Engineer: A phenylalanine sits on a strand of this site, in a SpoVG family protein from Chakrabartyella piscis.

The target sequence: MKIDVKIGDIRENANPKAYATAVLDNCFVVSGIRILNGKHGDFVAMPSYKNSKGEYTDYCHPITKEFKKEFNSAILEAFEQKQLQSLEHEEAPNWSQQQTM

The starting antibody Fv: VH: EVKLVESGGDLVKPGGSLKLSCAASGFTFSKFYMSWVRQTPDKRLEWVATITDDGSDTYYPDSVKGRFTISRDNAKNTLYLQMSSLKSEDTAMYYCARPGEFPTEGFGYWGQGTTVTVSS VL: DIELTQSPSSLTVTAGEKVTMSCKSSQSLAYPGVDEVFLTWYQQKPGQPPKLLIYWVDERLSGVPDRFTGSGSGRDFTLTISSVQAEDLAVYYCQNYYYDIYTFGAGTKLELK

Analyst: That is target F43, which the light chain covers while the heavy chain meets the target loop from R11 to N15. Every structure and outcome here is computed rather than measured. Numbering runs sequentially along each chain. Binder residues are marked heavy or light, and unmarked residues are the target's.

Engineer: What's the verdict on heavy D53L, in CDR-H2?

Analyst: Unfavourable, with weaker predicted binding. The aspartate forms a salt bridge with R11, which leucine only grazes, and heavy D54 loses its bridge too. R11 seems to need an acidic partner.

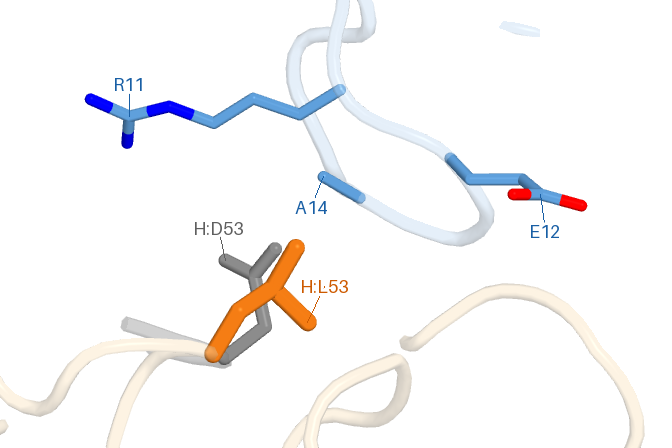
Heavy D53L, with the old side chain gray, the new one orange, and target R11, E12 and A14 blue. Throughout, dashed lines are the polar contacts of just the one model drawn; a bond that most other predictions lack is treated as absent in the text.

Engineer: Which way does light P32Y with light Y98N shift affinity?

Analyst: Downward, in the prediction. The new CDR-L1 tyrosine reaches D58 and H61, but the CDR-L3 asparagine gives up ring packing against Y56. Either substitution could be responsible.

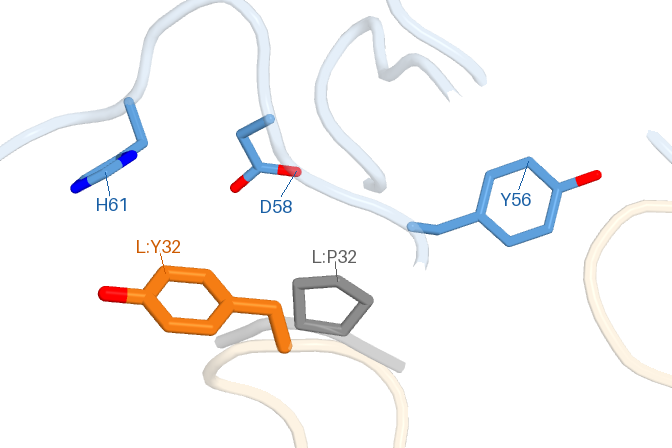
Light P32Y with target Y56, D58 and H61.

Engineer: I'm considering ordering light D35E. Does it bind better or worse?

Analyst: Neither; predicted binding is about the same. Both acids merely brush H40 from CDR-L1.

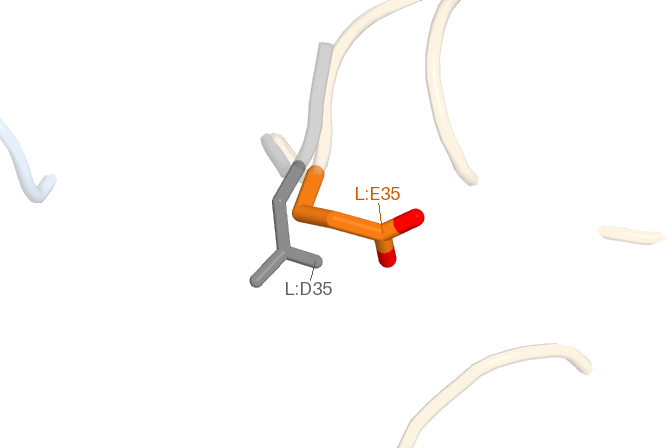
Light D35E, with no target residue close enough to draw.

Engineer: What's the verdict on heavy P103F, in CDR-H3?

Analyst: Favourable: predicted binding improves, and this becomes the working design. Proline rests against A14 and N15, whereas phenylalanine finds no lasting contact. Heavy K31 gains bonds to E12 and N13, but other contacts with that loop disappear, so the contacts don't clearly explain the gain.

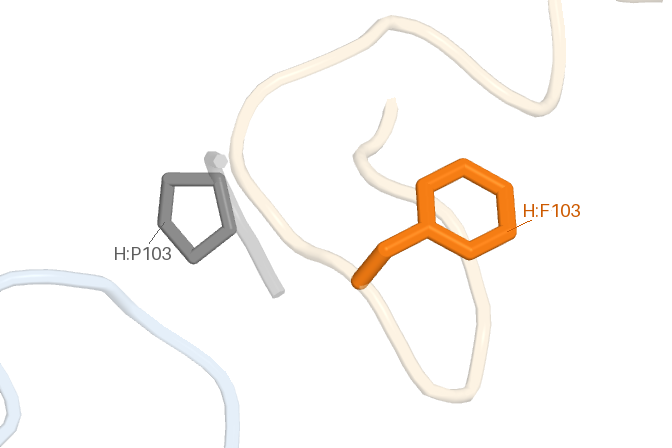
Heavy P103F, the old binder laid onto the new pose, with no target residue close enough to draw.

Engineer: Predict the direction for heavy D57N.

Analyst: Neither direction; expected affinity is unchanged. This CDR-H2 aspartate only skims R11, so little seems lost when asparagine lets go.

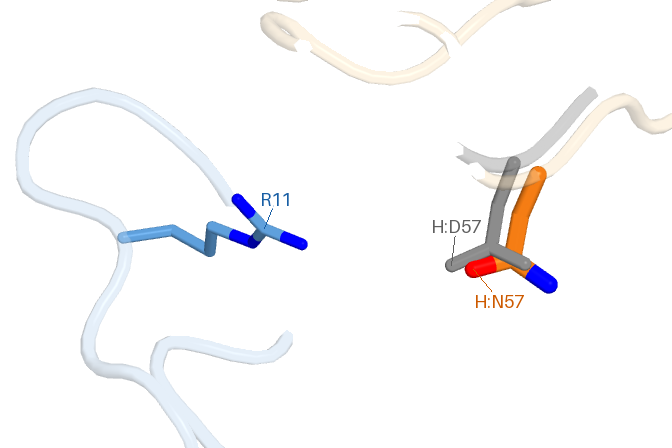
Heavy D57N with target R11.

Engineer: Is heavy D53P with heavy E101I better or worse than the working design?

Analyst: Far worse; predicted binding drops sharply. Proline removes a salt bridge to R11, heavy D54 and heavy S56 also release that arginine, and the pose moves. Isoleucine, like the glutamate, hardly reaches N13. Losing R11 is a plausible cause, though neither substitution is isolated.

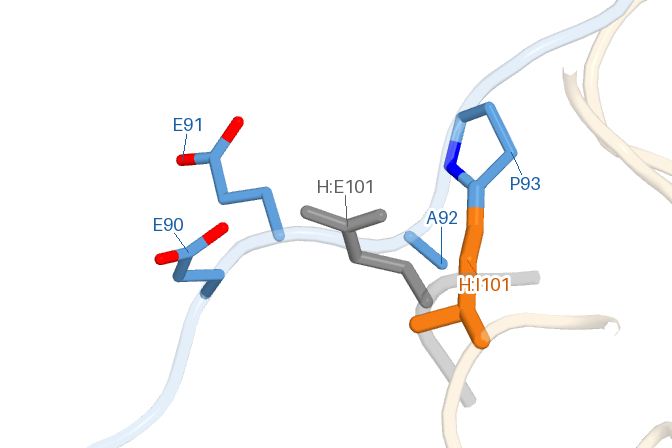
Heavy E101I, the old binder laid onto the new pose, with target E90, E91, A92 and P93.

Engineer: Your verdict on light Y31G with light D100L?

Analyst: Strongly unfavourable, with much weaker predicted binding. The pair removes a ring lying against L36, F43 and A45, plus a salt bridge to R34. No reliable bound arrangement emerges, and the two effects can't be separated.

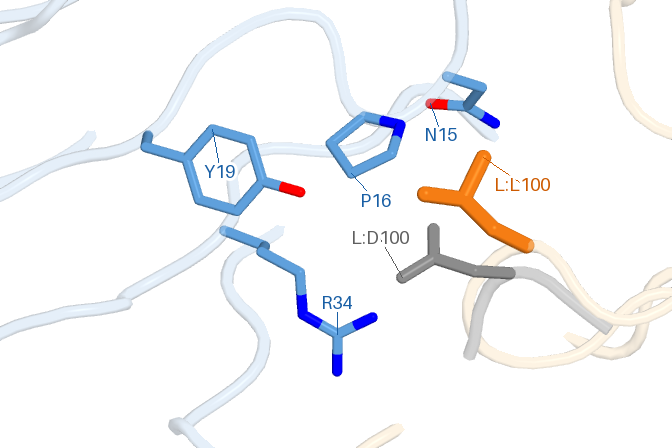
Light D100L with target N15, P16, Y19 and R34.

Engineer: Where does affinity go with light F38M and light Y99A?

Analyst: Downward, as modelled. The phenylalanine spans L36, N37, G38 and F43, while methionine keeps only F43. Alanine retains Y56 but loses the tyrosine's reach to R34 and S48. New contacts elsewhere apparently can't replace two broad rings.

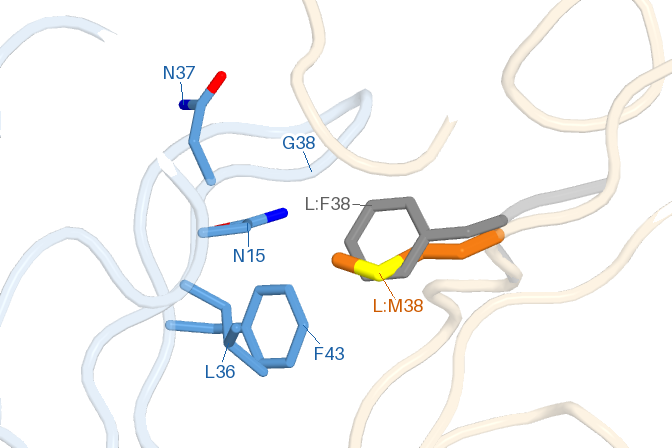
Light F38M with target N15, L36, N37, G38 and F43.

Engineer: Would light F38Y bind better or worse?

Analyst: About the same, by prediction. The ring keeps most of its packing, and its hydroxyl hydrogen-bonds to N15 and the N37 backbone. Those bonds may only repay the cost of shedding water.

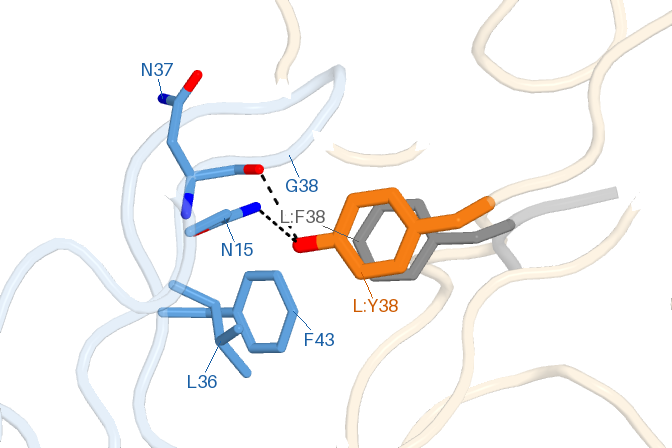
Light F38Y with target N15, L36, N37, G38 and F43.

Engineer: What's the verdict on heavy S56H?

Analyst: Neutral; computed binding is unchanged. Histidine drops the serine's hydrogen bond to R11, which seems dispensable with CDR-H2 acids nearby.

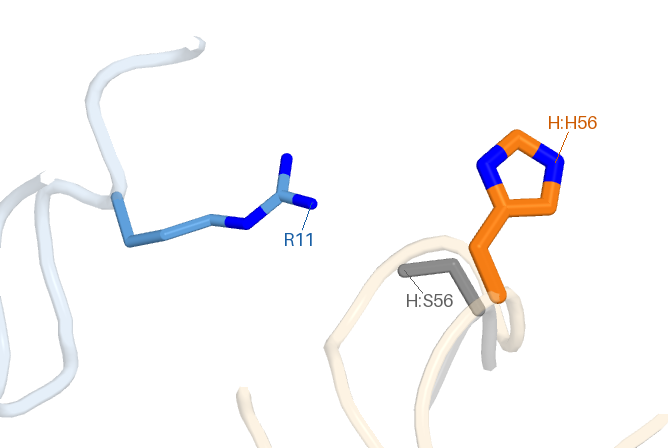
Heavy S56H with target R11.

Engineer: Predict the shift for light Y31R, in CDR-L1.

Analyst: Predicted affinity holds level. Arginine keeps A45 but leaves L36 and F43. Heavy-chain contacts rearrange, and new salt bridges to R11 and K50 may compensate.

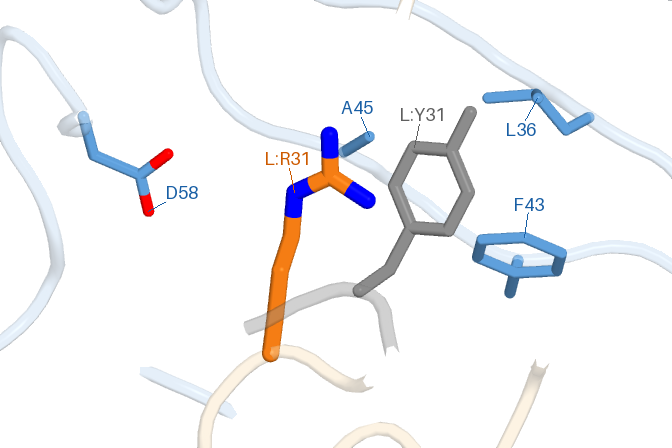
Light Y31R with target L36, F43, A45 and D58.

Engineer: And light Y31L, better or worse?

Analyst: Worse; modelled binding drops. Leucine keeps only F43, and heavy D53 and heavy D54 lose their bridges to R11. Both replacements cover less than tyrosine, so the difference may lie in those distant contacts.

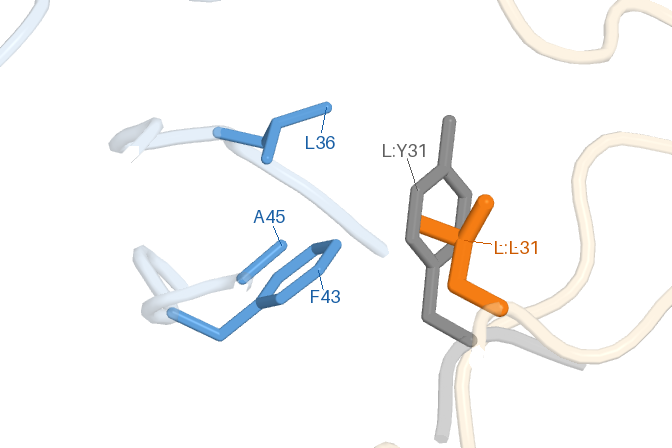
Light Y31L with target L36, F43 and A45.

Engineer: Your verdict on light Y97Q, in CDR-L3?

Analyst: Unfavourable, with weaker expected binding. Tyrosine hydrogen-bonds to the N15 backbone, a reach that glutamine probably lacks. Light F38 also slips off N37.

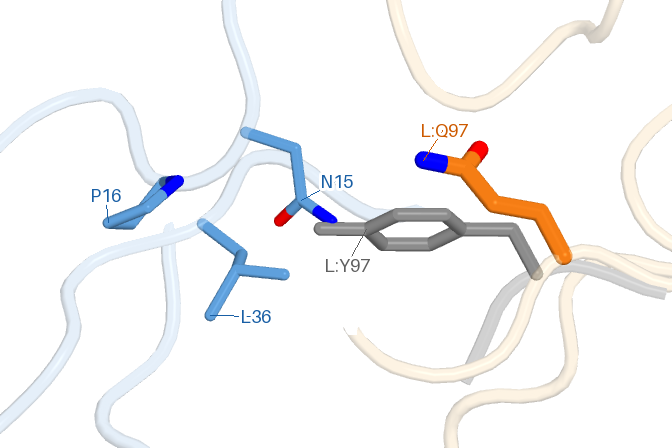
Light Y97Q with target N15, P16 and L36.

Engineer: Which way does heavy F102P move affinity?

Analyst: Upward in the prediction, so it joins the working design. The phenylalanine by now only grazes N37, while proline settles against N13. Salt bridges to R11 and K50 appear, although heavy T104 leaves N13 and A14. Proline may stiffen CDR-H3 into a suitable shape.

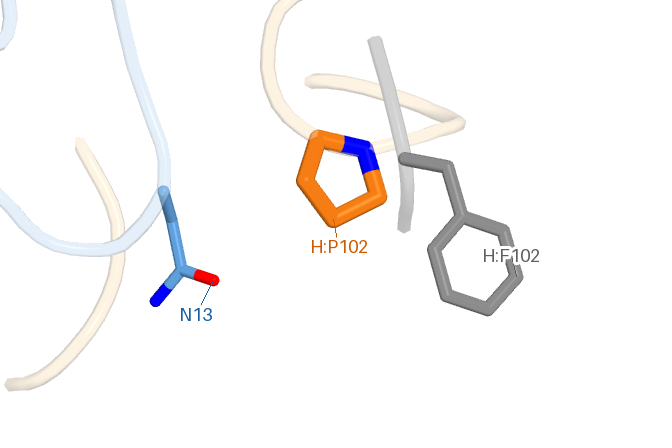
Heavy F102P with target N13.

Engineer: If I order heavy Y33D with heavy G100H, is it better or worse?

Analyst: Better; predicted binding improves, and both carry forward. In CDR-H1, tyrosine's packing against R11 and A14 gives way to a salt bridge with R11, while heavy D53 and heavy D54 lose theirs. The new acid may be better placed. Neither glycine nor histidine holds a target contact, but an indirect contribution remains possible.

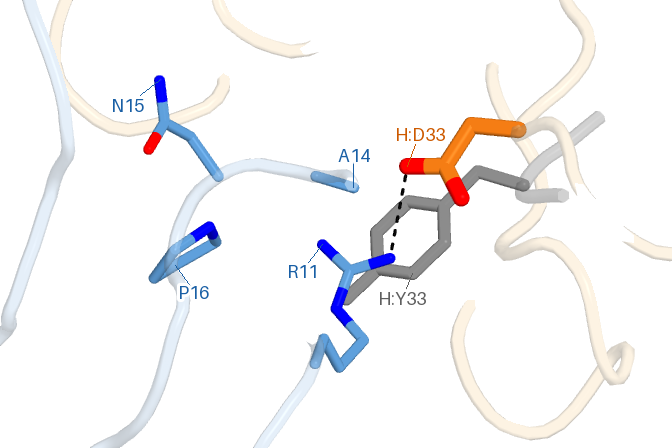
Heavy Y33D with target R11, A14, N15 and P16.

Engineer: What's the verdict on light D58N, in CDR-L2?

Analyst: Neutral, with predicted binding unchanged. A salt bridge to K39 becomes a hydrogen bond, which apparently suffices.

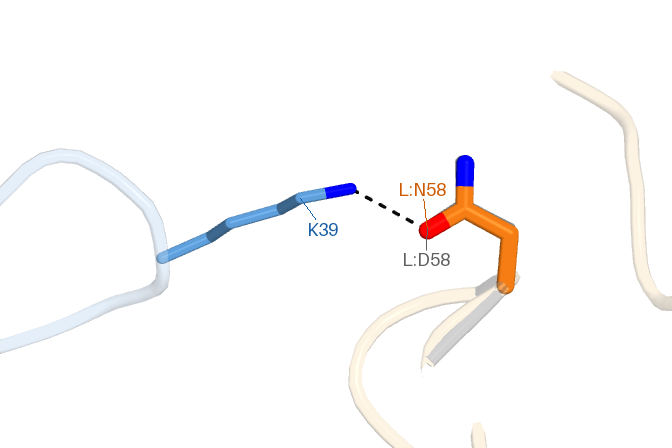
Light D58N with target K39.

Engineer: Predict the direction for heavy F103P with light Y98F.

Analyst: Downward; computed affinity drops. In the working design, heavy F103 now lies against N13, A14, K17 and N37. Proline keeps the first two and adds a backbone hydrogen bond to N15, while heavy P102 loses N13. Either light-chain ring meets Y56. Reduced CDR-H3 packing may matter, but so may the missing hydroxyl.

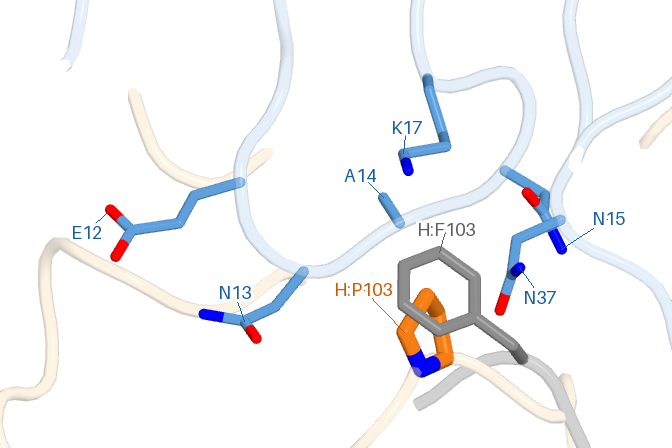
Heavy F103P with target E12, N13, A14, N15, K17 and N37.

Engineer: Which design is best overall?

Analyst: The one carrying heavy Y33D, G100H, F102P and P103F, with the light chain unchanged. It is predicted to bind far better than the start, with a confidently modelled interface.

Its sequence: VH: EVKLVESGGDLVKPGGSLKLSCAASGFTFSKFDMSWVRQTPDKRLEWVATITDDGSDTYYPDSVKGRFTISRDNAKNTLYLQMSSLKSEDTAMYYCARPHEPFTEGFGYWGQGTTVTVSS VL: DIELTQSPSSLTVTAGEKVTMSCKSSQSLAYPGVDEVFLTWYQQKPGQPPKLLIYWVDERLSGVPDRFTGSGSGRDFTLTISSVQAEDLAVYYCQNYYYDIYTFGAGTKLELK

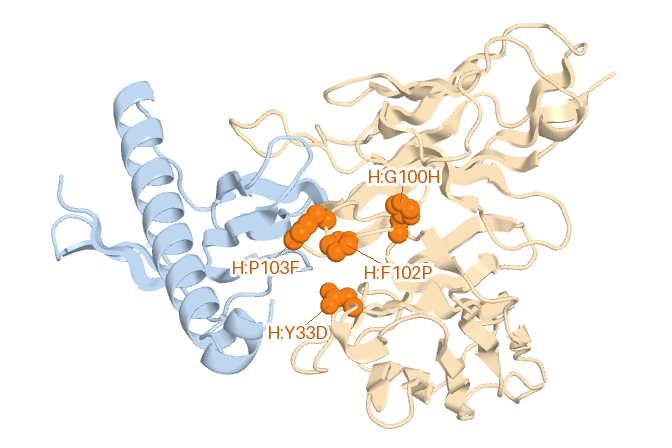
The final complex, target pale blue and binder pale orange, with side chains that differ from the start as orange spheres.

Engineer: What does this target want from a binder?

Analyst: The predictions favour acids facing its basic residues: heavy D33 at R11, light D100 at R34, and heavy D62 and light D1 at K50. Toward K39, an amide serves equally at light 58. Against the N13 loop, they favour proline at heavy 102 followed by phenylalanine.

They also favour broad light-chain rings: phenylalanine or tyrosine at light 38 over F43, light Y97 reaching N15, and light Y98 and light Y99 against Y56, though the evidence for those last two comes from paired substitutions. Light 31 accepts tyrosine or arginine, but fares worse with leucine. Avoid shrinking those rings or leaving R11 without an acidic partner.